Client: An aspartate in a loop of my target lies close to a glutamate of the starting binder, like charge facing like charge. The target is a (2Fe-2S) ferredoxin domain-containing protein from Acidobacteriota, and the minibinder has 86 residues.

Target: MTRPEKLVAHILVCAHKTCLRQGARDVAKELKQCLRENDLKRRVMLTAVDCLDQCGDGPLAVVYPDGVWYGDLEVEDARRIVEEHIIEGRVVRNRVLCMMRKEDVE

Starting binder: SNHFRPADKNSPEYKKAAAVMAKYYERVKNGGELSDKDRKELIRHLEKAAKAGGPRYFLIASLQLKDDPGKAKEHLERLHRVVQRQ

Predicted starting complex, target first:
Amino acid sequence: MTRPEKLVAHILVCAHKTCLRQGARDVAKELKQCLRENDLKRRVMLTAVDCLDQCGDGPLAVVYPDGVWYGDLEVEDARRIVEEHIIEGRVVRNRVLCMMRKEDVE
Amino acid sequence: SNHFRPADKNSPEYKKAAAVMAKYYERVKNGGELSDKDRKELIRHLEKAAKAGGPRYFLIASLQLKDDPGKAKEHLERLHRVVQRQ
Repeated sequence: MTRPEKLVAHILVCAHKTCLRQGARDVAKELKQCLRENDLKRRVMLTAVDCLDQCGDGPLAVVYPDGVWYGDLEVEDARRIVEEHIIEGRVVRNRVLCMMRKEDVE
Repeated sequence: SNHFRPADKNSPEYKKAAAVMAKYYERVKNGGELSDKDRKELIRHLEKAAKAGGPRYFLIASLQLKDDPGKAKEHLERLHRVVQRQ
């Protein structure tokens, strides 16, 4: 039985048609495979979502609770997200679009 | 700048958990086993470190060790690799 309070992270992947044309299906497949290989399927939820039309930014993924948005993802970046970000706590910096934090007025 | 805040690796709790992990990794690497008593000790220290702001994988590893005692060696080996890549 899996309950949300037993999760350590939630990865949202854009599965909108535009993101799929940019390769999001392969990115999502690699994310799922990496989670399985690391025995994380019970602790990290991977959810495909519709996103707003953001053709210039996809393939997109967001990692919660960290609030890190990734874009322009390639298949190899999926492995880096799982191994570096989820497991080791290091953001995959070259793919970050933005990081959600407490609201920041600058 | 706006970026993800790294886990605290300077706390006494982190250092203790890493030391306990290293002790048991050396035993397992040399063909030994991880007894239920030792596994529970490792879990306790991993949880303390995670609660003190330590790496997320310490929480993940503690949960994996609880969920699947039969794979304790695999979980310990992965945990060791994670710590070494720091």

Consultant: That is target Asp39, near binder Glu74. All structures here are predicted, and every verdict on binding is computed from them, not measured. Each step makes swaps in the binder and is compared with the parent sequence, the best design so far.

Client: The first step is p.Arg56Asn + p.Ile60Tyr. In helix 3, Arg56 forms a salt bridge with target Asp66, and Ile60 rests against target Val8 and Leu40.

Consultant: Computed binding goes down sharply, and the binder cannot be placed reliably. Lost charge pairing or crowding by tyrosine could be responsible.

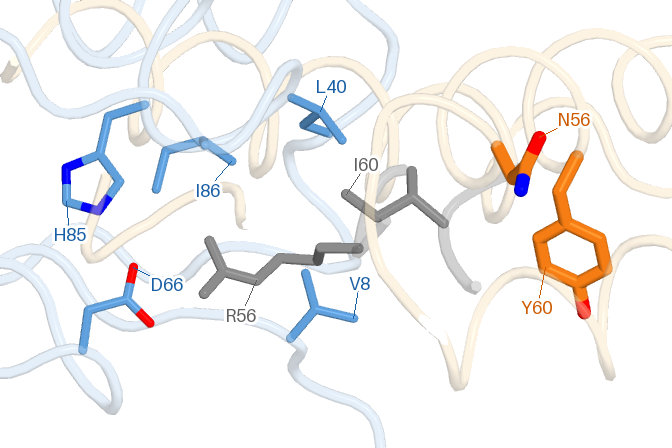
Swaps p.Arg56Asn + p.Ile60Tyr, overlaid on the earlier pose near target Val8, Leu40 and Asp66, with old side chains gray, new ones orange and target residues blue. Here and below, any dashes link polar atoms that lie close in one sampled model; the discussion ignores those that don't recur across predictions.

Client: What about p.His75Arg, in helix 4? The histidine only grazes target Asp39.

Consultant: It is predicted to be beneficial and joins the parent sequence. Arg75 makes a salt bridge with Asp39, probably because it offers more reach and a dependable positive charge.

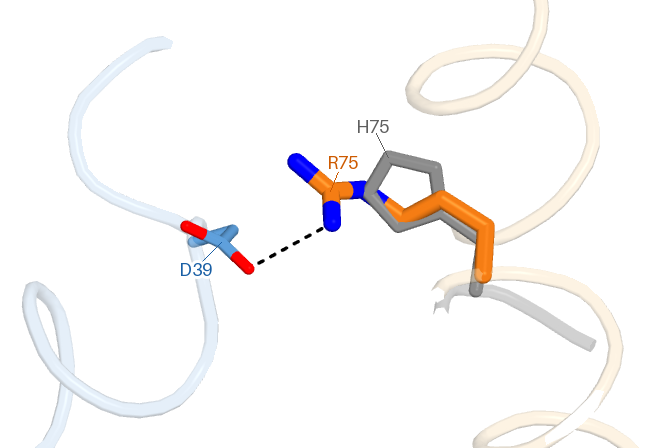
Swap p.His75Arg beside target Asp39.

Client: And p.Phe4Trp + p.Arg56Val? Phe4, in the N-terminal loop, contacts target Asp66, His85, Gly89 and Val91. Arg56 reaches target Val8, Asp66 and Ile86.

Consultant: The pair is predicted to be strongly deleterious, with no trustworthy pose. Tryptophan may be too bulky, and valine cannot make arginine's side-chain hydrogen bonds.

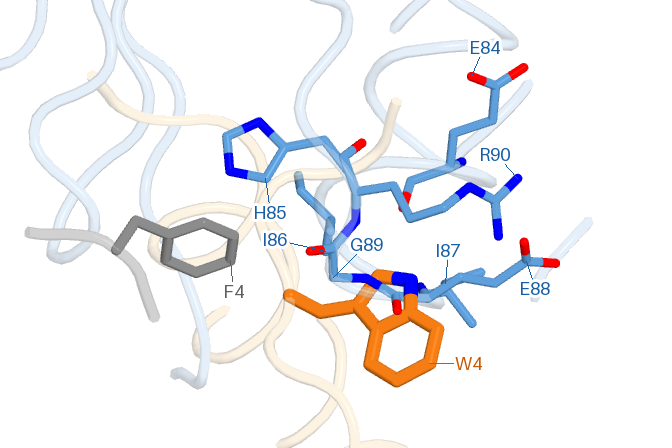
Swap p.Phe4Trp, overlaid on the earlier pose near target His85, Gly89 and Arg90.

Client: How does p.Arg75Thr + p.Arg78His fare? Both arginines pair with target Asp39, and Arg78 hydrogen-bonds to the backbone of target Asn38.

Consultant: Computed binding goes down. Thr75 has no lasting contact and His78 just brushes Asn38, suggesting that this acidic patch suits long, positive side chains.

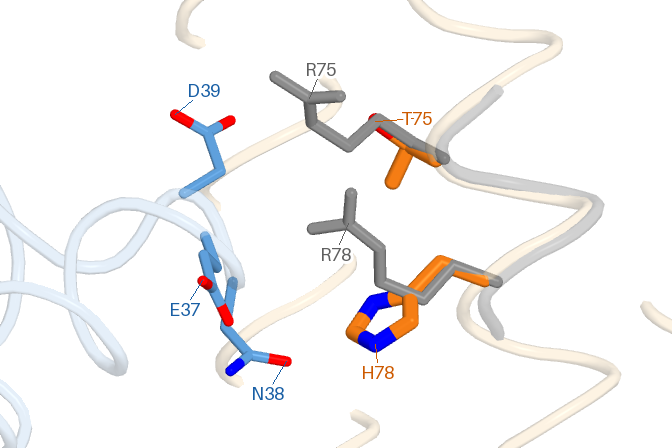
Swaps p.Arg75Thr + p.Arg78His near target Glu37, Asn38 and Asp39.

Client: Take p.Asp68Asn, in the loop after helix 3. Asp68 has no consistent contact with the target.

Consultant: Computed binding goes up, so the parent sequence takes Asn68. The pose shifts, and Asn68 hydrogen-bonds to target Asp39. The amide likely helps by replacing a repelling charge with a hydrogen-bond donor.

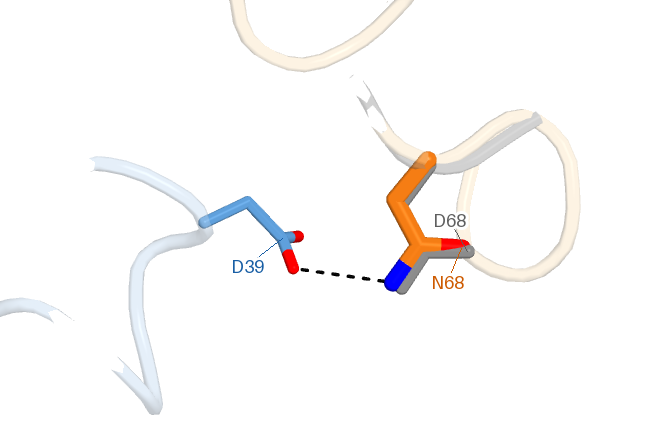
Swap p.Asp68Asn beside target Asp39, with the old binder overlaid on the new pose.

Client: Consider p.His3Arg + p.Ile60Leu + p.Lys71Gly. His3 leans on target Arg90, Ile60 on target Leu40 and Ile87, and Lys71 skims target Glu37 and Asp39.

Consultant: Together they are predicted to be strongly deleterious. Leu60 keeps the hydrophobic contacts, but Arg3 approaches target Arg93, Gly71 loses touch, and binder Asn68 loses its hydrogen bond. Repulsion and a looser loop are both plausible causes.

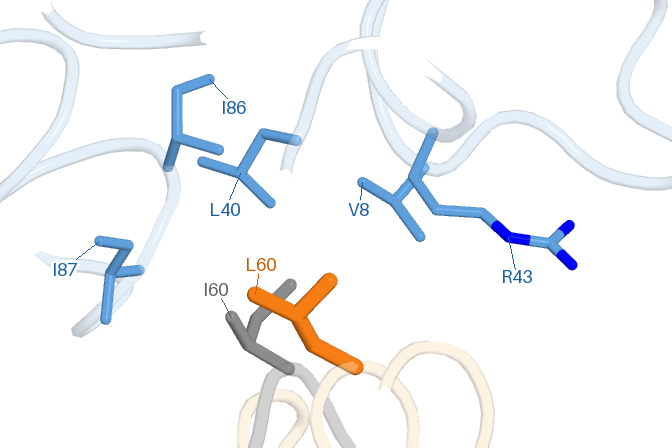
Swap p.Ile60Leu among target Val8, Leu40 and Ile87.

Client: What of p.Phe4Leu + p.Arg56Lys? Phe4 lies against target Asp66, Val68, His85 and Val91. Arg56 pairs with target Asp66 and bonds to the His85 backbone.

Consultant: Computed binding goes down a long way. Leu4 loses Val68, Lys56 bonds to the target Val8 backbone instead, and binder Arg5 nears target Arg101. That repulsion may contribute, but neither swap can be blamed individually.

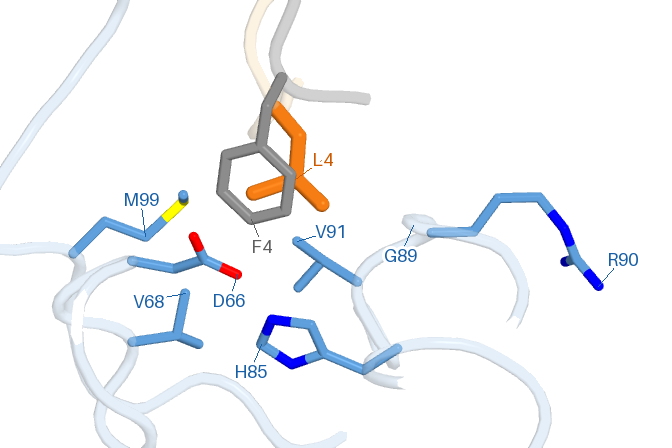
Swap p.Phe4Leu near target Asp66, Val68, His85 and Val91.

Client: Now p.Phe4Leu + p.Arg5Tyr + p.Leu63Ile. Phe4 sits as before, Arg5 has no stable partner, and Leu63 touches target Arg43.

Consultant: This set is predicted to be beneficial, and all three are kept. Leu4 forms a backbone hydrogen bond with target Gly89, Tyr5 hydrogen-bonds to target Asp66, and Ile63 still meets Arg43. Leucine may work better beside tyrosine than beside arginine, though the credit cannot be divided.

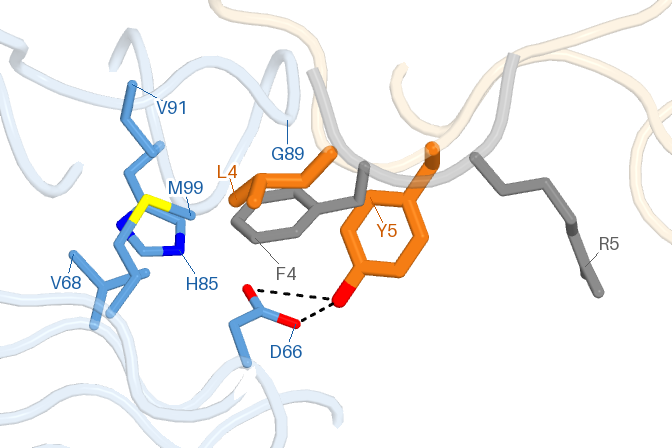
Swaps p.Phe4Leu + p.Arg5Tyr near target Asp66, Gly89 and Val91.

Client: And p.Asn2Glu + p.Val82Ala? Asn2 hydrogen-bonds to target Arg93 and the Val91 backbone, while Val82 lies against target Glu88.

Consultant: Computed binding goes down steeply. Glu2 loses both bonds despite the nearby target arginines, and Ala82 hardly reaches Glu88. Close fit may matter more here than opposite charge.

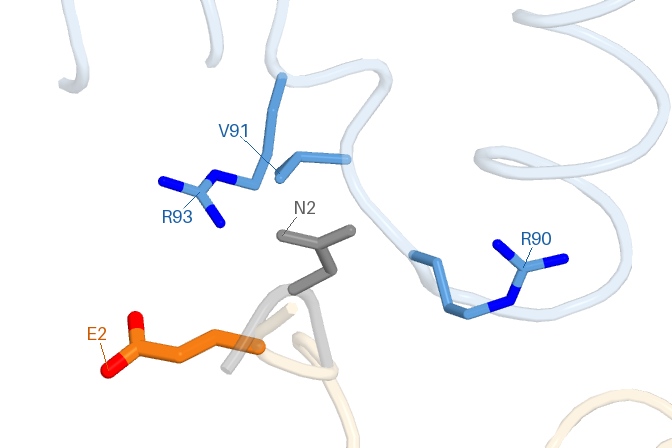
Swap p.Asn2Glu near target Arg90, Val91 and Arg93.

Client: What does p.Leu4Gly do alone? Leu4 nestles among target Asp66, His85, Gly89 and Val91.

Consultant: It is predicted to be strongly deleterious. Gly4 holds no contact, and binder Asn2 and His3 lose contacts too. The leucine side chain apparently anchors the whole N-terminal stretch.

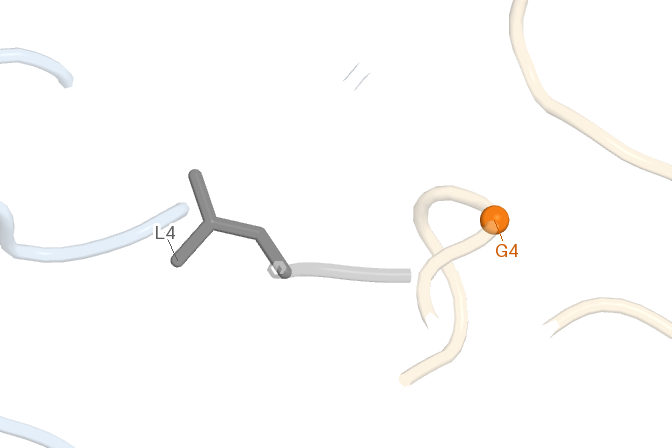
Swap p.Leu4Gly, with the old binder overlaid on the new pose and no target residue near enough to draw.

Client: Next is p.Ser1Asn + p.Tyr5Arg + p.Asp67Asn. Ser1 grazes target Arg93, Tyr5 contacts target Asp66 and Gly89, and Asp67 pairs with target Arg43.

Consultant: Computed binding goes down. Asn1 bonds to Arg93 and Asn67 to the target Asp39 backbone, but the salt bridge is gone and Arg5 again faces target Arg101. Trading tyrosine's contacts for repulsion is a likely cost.

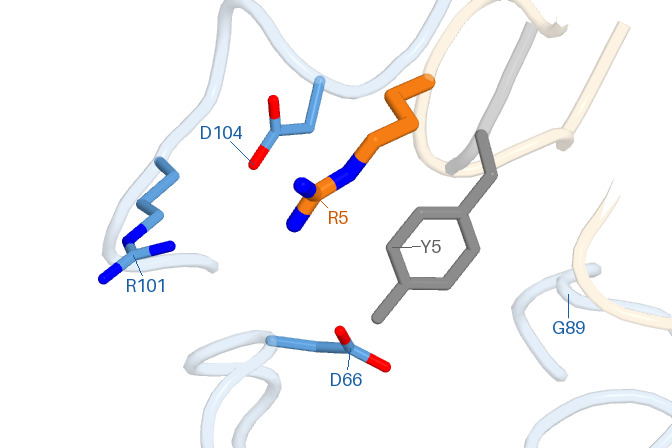
Swap p.Tyr5Arg near target Asp66, Gly89 and Arg101.

Client: How about p.Leu4Val + p.Tyr5Phe + p.Arg56His? Leu4 and Tyr5 both meet target Asp66 and Gly89, and Arg56 now bonds to the backbones of target Val8 and Ile86.

Consultant: The prediction is strongly deleterious. Val4 retains only Asp66, Phe5 moves to target Lys102, and His56 bonds only to Ile86. Shorter side chains and the missing hydroxyl could each contribute.

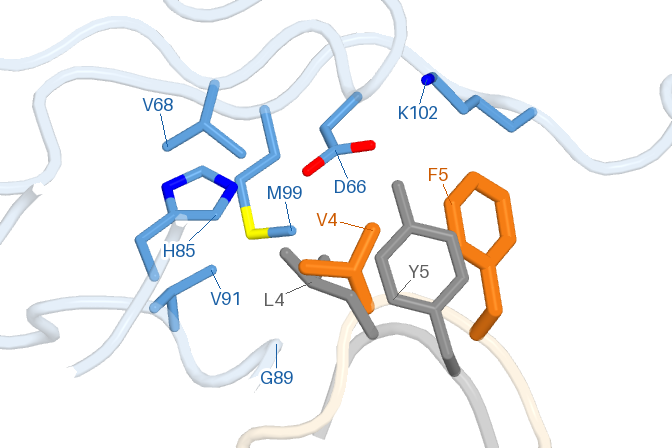
Swaps p.Leu4Val + p.Tyr5Phe near target Asp66, Gly89 and Lys102.

Client: And p.Arg56Lys + p.Leu59Glu? Arg56 has those same backbone bonds, and Leu59 has no regular target contact.

Consultant: Computed binding goes down. Lys56 makes only glancing contacts, and Glu59 brushes target Val8. A carboxylate may be unwelcome beside that hydrophobic residue, or may distract the lysine.

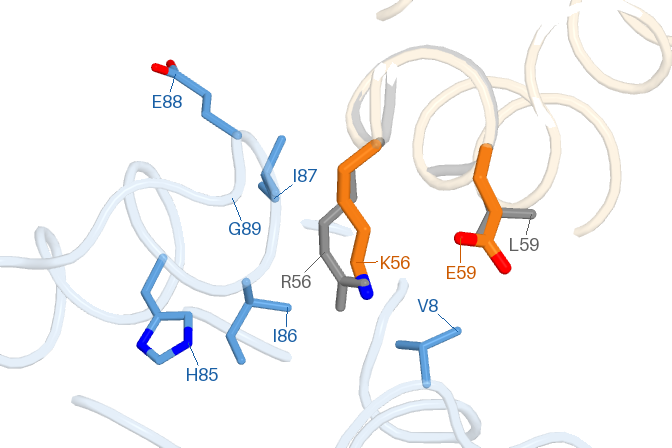
Swaps p.Arg56Lys + p.Leu59Glu near target Val8, Ile86 and Ile87.

Client: What happens with p.Arg56Lys + p.Asp67Ala? Arg56 still bonds to target Val8 and Ile86, and Asp67 to target Arg43.

Consultant: Computed binding goes up, and both enter the parent sequence. Lys56 bonds to the Val8 backbone, Ala67 touches target Asp39, and binder Tyr5 switches from target Asp66 to the His85 and Ile86 backbones. Removing an acid near Asp39 may outweigh the lost salt bridge. Lysine's mixed results suggest that it depends on the accompanying swaps.

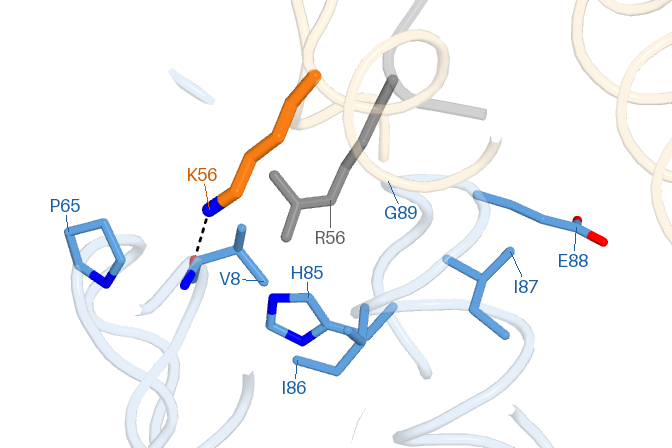
Swap p.Arg56Lys near target Val8, His85 and Ile86.

Client: Suppose we revert with p.Leu4Phe. Leu4 now contacts target Asp66, Val68, His85, Gly89 and Val91.

Consultant: That is predicted to be deleterious. Phe4 keeps the backbone bond to Gly89 and adds target Met99, while binder Ile60 loses target Ile86. The contacts do not clearly explain the drop, but leucine may fit better in this setting.

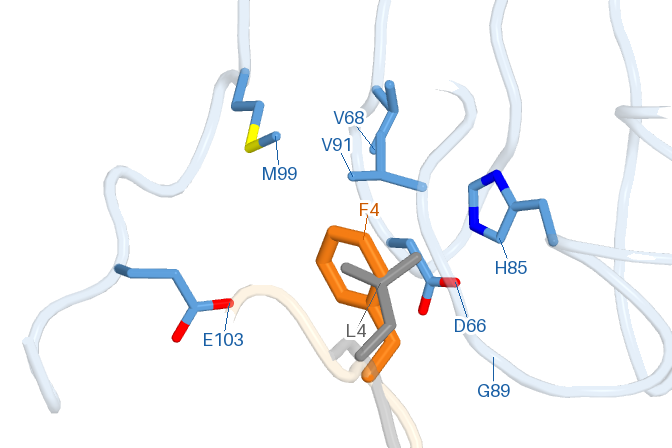
Swap p.Leu4Phe near target Val68, Gly89, Val91 and Met99.

Client: And p.Arg75Tyr + p.Arg78Glu + p.Arg85Lys? Arg75 pairs with target Asp39, Arg78 with target Glu83 and Glu88, and Arg85 with Glu88.

Consultant: Computed binding goes down sharply. The pose shifts, Tyr75 merely brushes target Met45, and Glu78 and Lys85 find no lasting partner. Losing these salt bridges probably unseats helix 4.

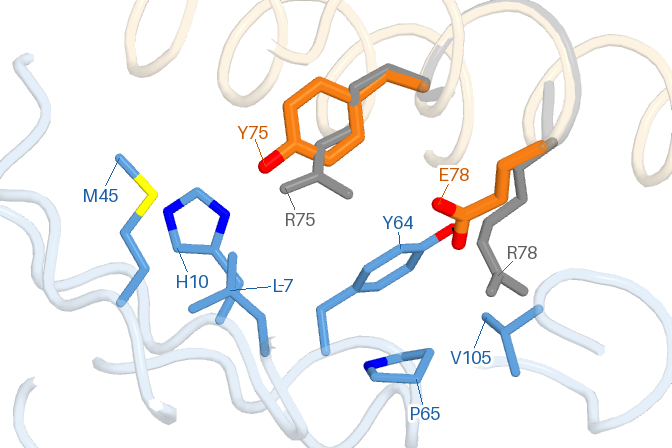
Swaps p.Arg75Tyr + p.Arg78Glu, with the old binder overlaid on the new pose, near target His10, Met45 and Tyr64.

Client: Which design comes out best overall?

Consultant: The one carrying p.Phe4Leu + p.Arg5Tyr + p.Arg56Lys + p.Leu63Ile + p.Asp67Ala + p.Asp68Asn + p.His75Arg. Its computed binding is far above the start, and its interface is modelled with confidence.

Final binder: SNHLYPADKNSPEYKKAAAVMAKYYERVKNGGELSDKDRKELIRHLEKAAKAGGPKYFLIASIQLKANPGKAKERLERLHRVVQRQ

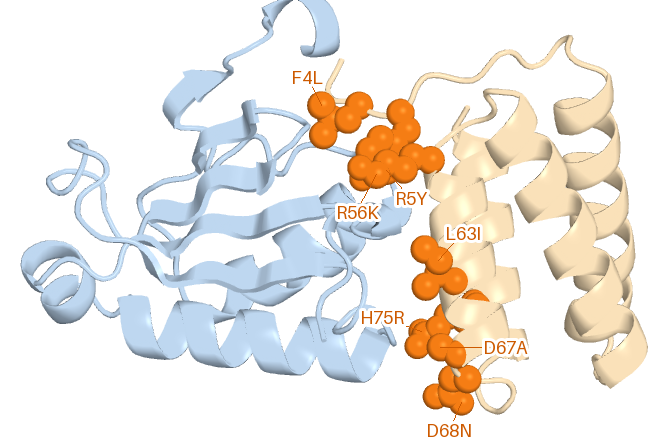
The final complex, with the target pale blue, the binder pale orange and side chains that differ from the start as orange spheres.

Client: So what does this target want from a binder?

Consultant: Around target Asp39, the predictions favor positive or neutral partners: arginine at binder position 75, asparagine at 68 and alanine at 67. Binder Arg78 and Arg85 complement target Glu83 and Glu88.

At the N-terminus, they favor leucine at 4 as an anchor against target Val68, His85 and Val91, flanked by Asn2 and Tyr5 bonding to target backbone. In helix 3, they favor aliphatic side chains at 59 and 60 over target Val8, Leu40 and Ile87, with a long, basic hydrogen-bond donor at 56.

Avoid glycine or a return to phenylalanine at binder position 4, and aspartate at 68. On weaker evidence, from combined swaps, avoid arginine at 3 or 5, glutamate at 2 or 59, short side chains at 56, and loss of the helix 4 arginines.